Target, a LuxR family transcriptional regulator from Chloroflexota (possibly a single domain of it): MTLLRRLIETLLQKKDAVEESRVFLQDEELIAVIKDVARQQKRAEEDIVADFTKVGLNQFLTQNELEERWSSLSRREQQVAALICLGYRNYEIAEILVIAPETVKTHLQSIFNKFNLRSSKELRLALKNWDFREWWDHNRQE

Starting design, an 88-residue minibinder: SLFFLGSRPEQLIVWLFQFLLEQILADGDSTADQLRARFEALRRAIRSLVDKVQDASGRKTEARQEAIDREFAQGRRRLEATIRRRAQ

This is the structural model for those sequences.
Amino acid sequence: MTLLRRLIETLLQKKDAVEESRVFLQDEELIAVIKDVARQQKRAEEDIVADFTKVGLNQFLTQNELEERWSSLSRREQQVAALICLGYRNYEIAEILVIAPETVKTHLQSIFNKFNLRSSKELRLALKNWDFREWWDHNRQE
Amino acid sequence: SLFFLGSRPEQLIVWLFQFLLEQILADGDSTADQLRARFEALRRAIRSLVDKVQDASGRKTEARQEAIDREFAQGRRRLEATIRRRAQ
Repeated sequence: MTLLRRLIETLLQKKDAVEESRVFLQDEELIAVIKDVARQQKRAEEDIVADFTKVGLNQFLTQNELEERWSSLSRREQQVAALICLGYRNYEIAEILVIAPETVKTHLQSIFNKFNLRSSKELRLALKNWDFREWWDHNRQE
Repeated sequence: SLFFLGSRPEQLIVWLFQFLLEQILADGDSTADQLRARFEALRRAIRSLVDKVQDASGRKTEARQEAIDREFAQGRRRLEATIRRRAQ
């Protein structure tokens, strides 16, 4: 249980995530599921939690990397990337941003290079859990 | 900086659900009925945890509740696919 608490503190980026840790550690139904899985697999409950910690850290590092790559985009590149993820086509992006279609292509190439991706489809998959509608509403040109 | 989908506690809960479901489905010795019962127990535990986290944060939205329901639906599809494969 101490290991799970440390994972929660790490993932929430909180030095003192005691209240959140108590919710996870003291939920009787969750504990029962973990015990059942451990019994079924003939493993210690600690080993189940350790495996989850490993998966959670990998997910955290992946999300952190995507956030860093996003931060390396210029403001205009972020606008283009958001519109791609919202499903707009290049010519629609050019109209919305009032720029030349060739400029959209240049931004896309830079975005793909900075994310180490090859297409708009790959970008949409990598960022599928991001809320670009909300982002766009708060980050319009005005 | 909080424009990403879901809060970090909710992301952790989704990862916990996915992880425990994978552990449940990895057991080759369980019957279909046992797998379904374990899935339901997991779903109830995760729902309870989501409710507690939302109460603690004071943030409750219909969109976030629907996001968890989508994860449960995806998990149910994985469960039934696993049962079907083992029956063949």

The binder's first two helices lie against a greasy stretch of the target that includes L11, F24, L30, V33 and F52, bordered by polar residues such as D27, D36 and Q40. Its N-terminal loop reaches the target's W70, W130 and W135. All structures and binding outcomes here are computational estimates, and none has been measured. Each mutant is compared with the working design, the best so far.

What happens when the binder's first helix receives R to P at position 8, P to I at position 9 and L to F at position 12?

Prediction: The mutant comes out ahead and becomes the working design. Position 8 gives up a salt bridge with target E67, while I9 adds a backbone hydrogen bond to target L11 and contacts with L11 and F24. The ring of F12 newly reaches target L7 and G56. Fuller hydrophobic packing may outweigh the lost salt bridge, though no substitution is tested alone.

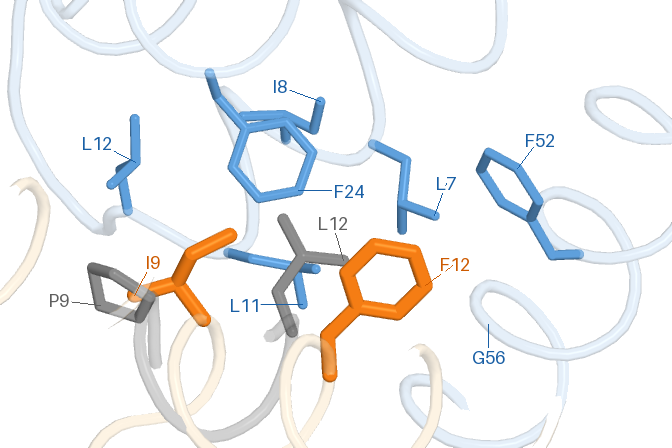
L to F at position 12 and P to I at position 9 near target L7, L11, F24 and F52, with old side chains gray, new ones orange and target residues blue. In every panel, a dashed line is a polar contact in that particular model; the description keeps to bonds found in a majority of the models.

What about V to A at position 50, in the second helix?

Prediction: This substitution is predicted to be deleterious and is dropped. Neither side chain makes steady contact with the target, so the contacts do not explain the loss. Valine may help support the binder's own fold.

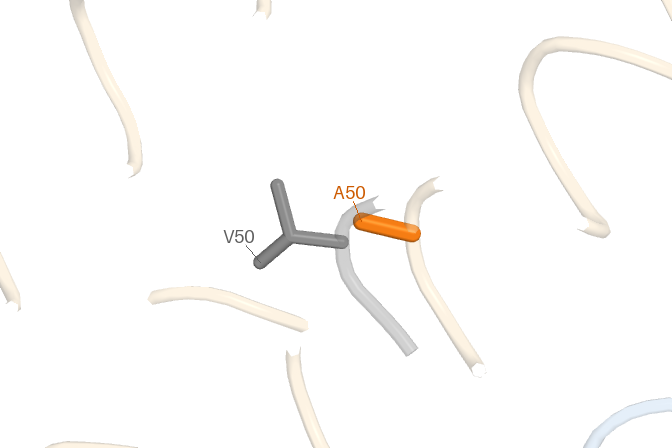
V to A at position 50, with no target residue near enough to draw.

How does the first helix respond to W to S at position 15 and L to V at position 16?

Prediction: The pair is expected to enhance affinity, and both are kept. W15 lies against target F52, V55 and Q59, whereas serine only grazes G56 and Q59. V16 retains target F52 but lets go of L30. Meanwhile, binder F12 gains target L4 and T53, and binder F19 regains V55. Removing bulk may let these neighboring rings settle more closely.

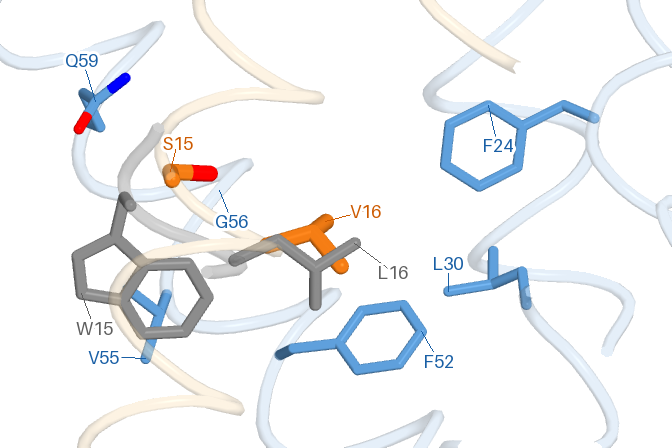
W to S at position 15 and L to V at position 16, near target L30, F52, V55 and Q59.

Next, what follows from F to I at position 4, in the N-terminal loop, with V to A at position 16?

Prediction: The mutant falls behind in the prediction and is set aside. F4 rests on target Q63, but isoleucine merely brushes D131. A16 still meets target F52, while binder F12 loses L11. New hydrogen bonds from binder S7 and S15 apparently do not make up for the thinner packing, and either substitution could be responsible.

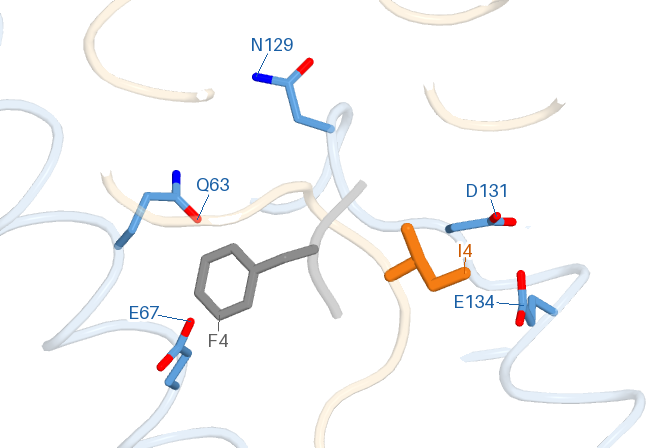
F to I at position 4, near target Q63, E67 and D131.

What does A to R at position 41, in the second helix, do?

Prediction: It is predicted to be neutral, so alanine stays. Arginine turns a glancing contact with target V33 into a steady one, but forms no salt bridge with the nearby acidic residues. The added contact seems to count for little.

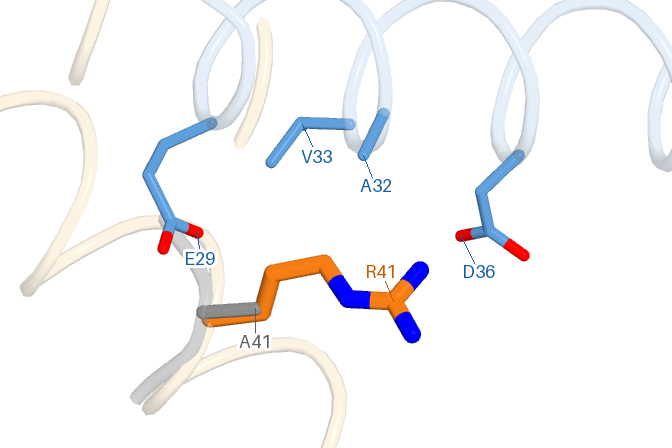
A to R at position 41, near target E29, V33 and D36.

Farther along that helix, what is the effect of K to D at position 52?

Prediction: The substitution is expected to reduce affinity sharply and is rejected. The mutant cannot be placed on the target with confidence. K52 lies against target V23 and forms a salt bridge with target D27. Aspartate is shorter and would set one negative charge against another, a likely cause of the drop.

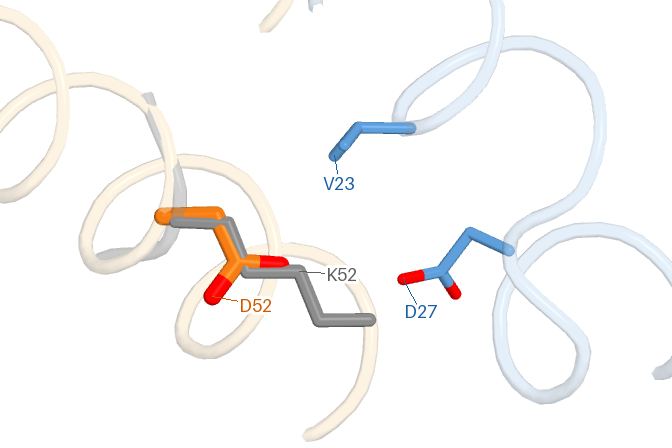
K to D at position 52, overlaid on the earlier design's pose beside target V23 and D27.

How does D to S at position 27, in the loop after the binder's first helix, fare?

Prediction: The mutant finishes about level and is not adopted. The aspartate only skims target Q40, while serine sits against it and makes a hydrogen bond. Such a bond may bring little net gain, since water can satisfy the same groups.

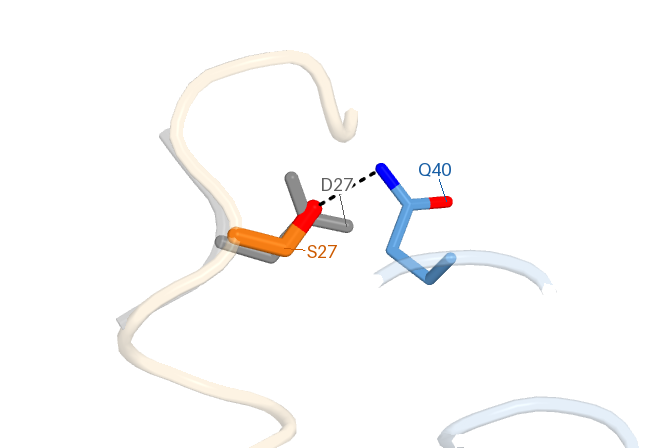
D to S at position 27, beside target Q40.

What if F to H at position 4 accompanies V to I at position 16?

Prediction: The combination is predicted to be neutral, leaving the working design as it is. H4 trades contact with target Q63 for W130 and a hydrogen bond to E67. I16 keeps target F52 and adds F24. Both may be tolerated because they preserve a ring and a branched hydrophobic side chain, though opposing effects could also cancel.

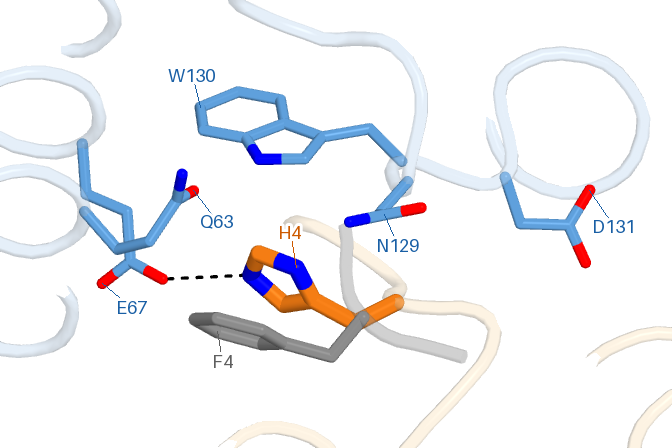
F to H at position 4, near target Q63, E67 and W130.

What comes of G to F at position 6, in the N-terminal loop?

Prediction: This substitution is predicted to boost binding and is carried forward. Glycine has no lasting target contact, whereas F6 rests on target N129 and hydrogen-bonds to it through a backbone group. Binder L5 gains a backbone-to-backbone bond with N129, and binder F3 shifts from target W70 and W130 toward E134 and H138. Replacing flexible glycine may steady the loop in a shape that suits this edge of the target.

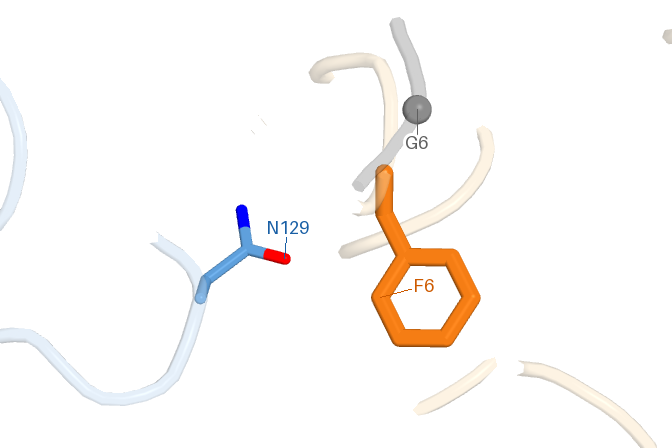
G to F at position 6, beside target N129.

Suppose F to H at position 3 and L to N at position 5 join L to R at position 20, in the first helix. What then?

Prediction: The mutant comes out far behind, with no reliable modelled pose, and is discarded. In the working design, F3 lies against target E134, W135 and H138, and L5 against N129 and D131. L20 lightly touches a hydrophobic group including target L30, V33 and F52. Arginine could bury a charge there, and the more polar loop could pack less well, but the effects cannot be separated.

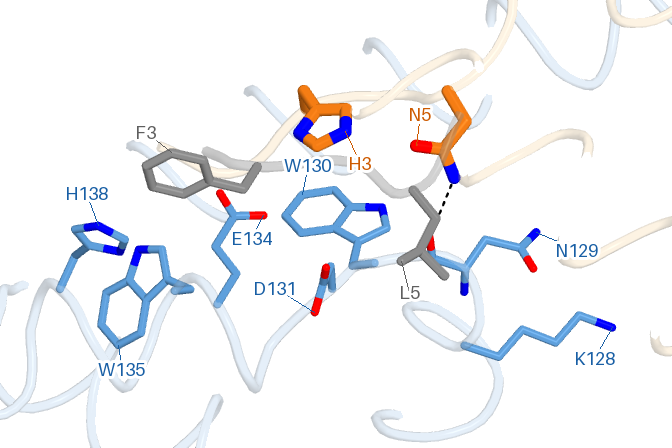
F to H at position 3 and L to N at position 5, near target N129, D131, W135 and H138.

How about S to K at position 1, the binder's tip, with L to F at position 49, in the second helix?

Prediction: Little change in affinity is expected, and neither is kept. Lysine only brushes target W135 and N139. F49 meets the same target residues as leucine, namely V23, F24, D27 and L30, so the ring appears to fit without adding much.

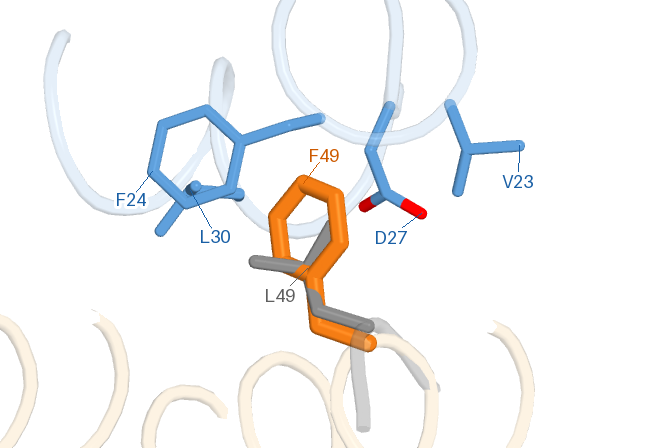
L to F at position 49, near target V23, F24, D27 and L30.

What results from F to P at position 6, I to L at position 24 and A to G at position 45?

Prediction: The set is predicted to diminish binding severely and is dropped, its placement on the target being uncertain. Proline removes the ring that meets target N129 and has no backbone NH to donate a hydrogen bond. Glycine removes the methyl group facing target E29 and L30 and may loosen the second helix. I24, in the first helix, only grazes target V37, so that exchange looks milder, though none is isolated.

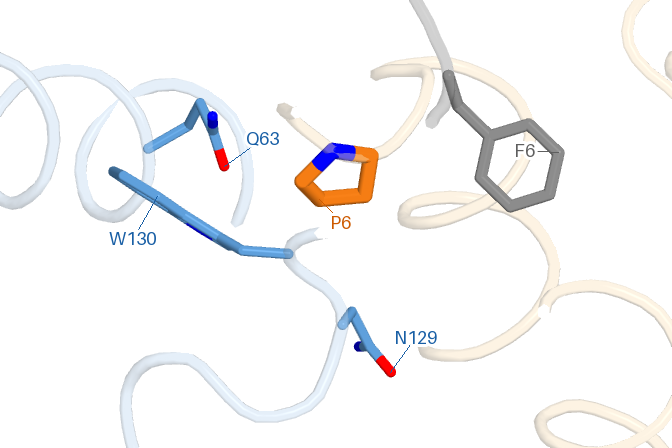
F to P at position 6, near target Q63, N129 and W130.

In the third helix, what does Q to E at position 74 bring?

Prediction: It is predicted to be neutral, and glutamine remains. Neither residue holds a steady target contact in this comparison. Binder E71 gains a salt bridge with target K128, with no evident benefit.

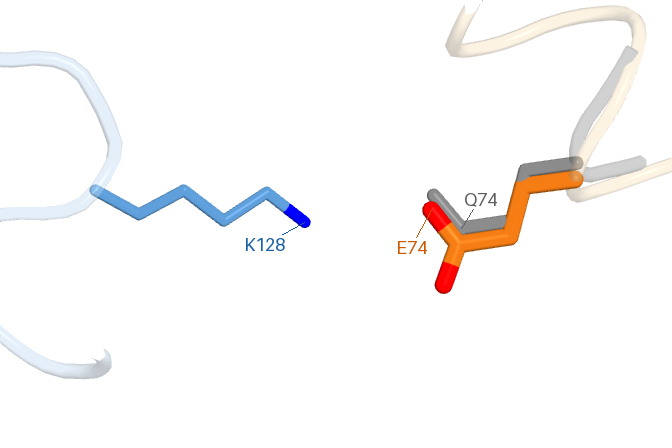
Q to E at position 74, near target K128.

How does the N-terminal loop take F to M at position 3 with F to I at position 4?

Prediction: The pair is expected to reduce affinity and is not retained. M3 keeps the backbone bond to target D131 and the contact with W135, but swaps E134 and H138 for W70 and W130. I4 keeps target W130 and loses E67, and binder F6 loses its hydrogen bond to N129. The rings may help hold the loop in register. Both mutants with isoleucine at position 4 fall behind, although each has a second substitution.

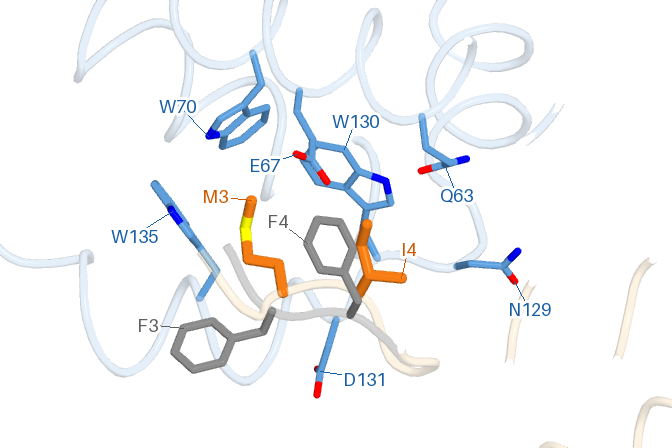
F to M at position 3 and F to I at position 4, near target E67, W70, W130 and W135.

What is the effect of L to F at position 5, Q to K at position 23 and A to R at position 37?

Prediction: The mutant comes out ahead and takes over as the working design. F5 keeps the loop's backbone bond to target N129 and adds contact with W130. K23, in the first helix, lies against target V37 and Q41 but lacks glutamine's hydrogen bond to Q41. Position 37, in the second helix, stays clear of the target, and binder E71 pairs with target K128. The added aromatic contact is a plausible contributor, though credit belongs to the set.

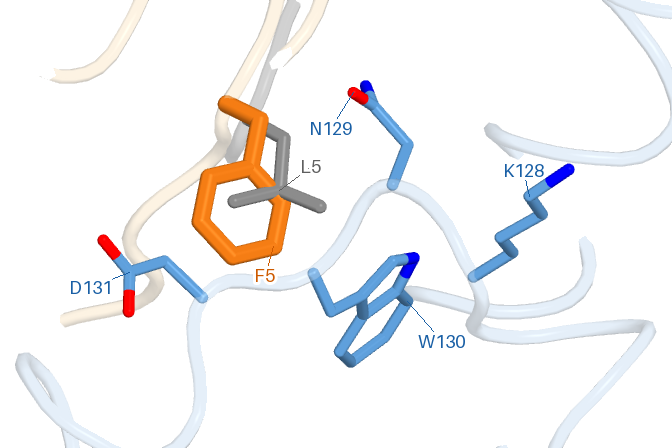
L to F at position 5, near target N129, W130 and D131.

What happens with L to R at position 2, F to R at position 5 and E to Y at position 71?

Prediction: These substitutions are predicted to be deleterious and are left out. L2 contacts target E67, W70 and W130, while R2 finds no steady partner. R5 keeps only target D131, losing W130 and the backbone bond to N129. Y71 exchanges the salt bridge with target K128 for a hydrogen bond to N129. The loop seems to need hydrophobic side chains despite the acidic residues nearby.

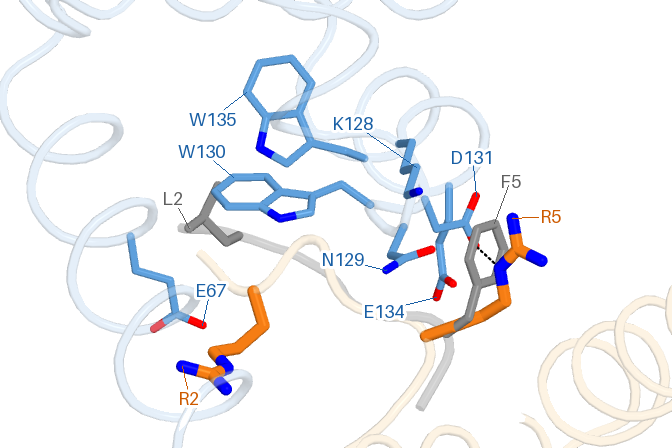
F to R at position 5 and L to R at position 2, near target E67, N129, W130 and D131.

The best design overall carries F5, F6, P8, I9, F12, S15, V16, K23 and R37. It comes out far ahead of the start in the prediction, with a confidently modelled interface.

Final sequence: SLFFFFSPIEQFIVSVFQFLLEKILADGDSTADQLRRRFEALRRAIRSLVDKVQDASGRKTEARQEAIDREFAQGRRRLEATIRRRAQ

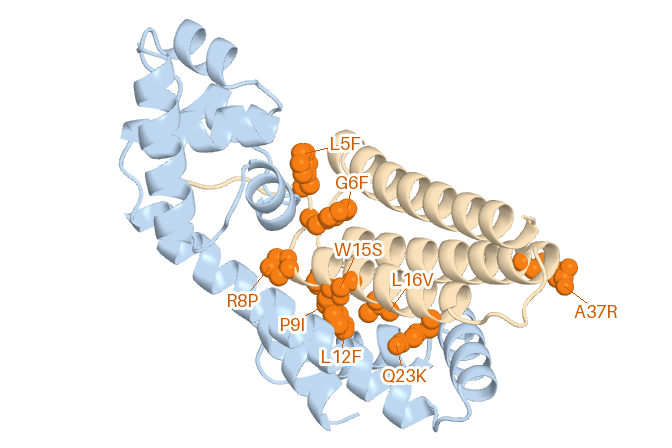
The final complex, with the target pale blue, the binder pale orange and side chains that differ from the start as orange spheres.

For this target, the predictions favor a hydrophobic N-terminal loop, with leucine at binder position 2 and aromatic rings at positions 3 to 6. These cover target W70, W130 and W135, while the loop's backbone bonds to N129 and D131. In the first helix, they favor I9, F12 and F19 against the surface around target L11, F24 and F52, with a small residue at position 15 and valine or isoleucine at 16. In the second, they favor leucine or phenylalanine at 49 and a positive side chain at 52 facing target D27.

The clearest thing to avoid is a negative charge at binder position 52, and trimming V50 to alanine is also disfavored. With less certainty, since these substitutions come in groups, the predictions argue against charge at positions 2, 5 and 20, losing the rings at 3 and 4, proline at 6 and glycine at 45.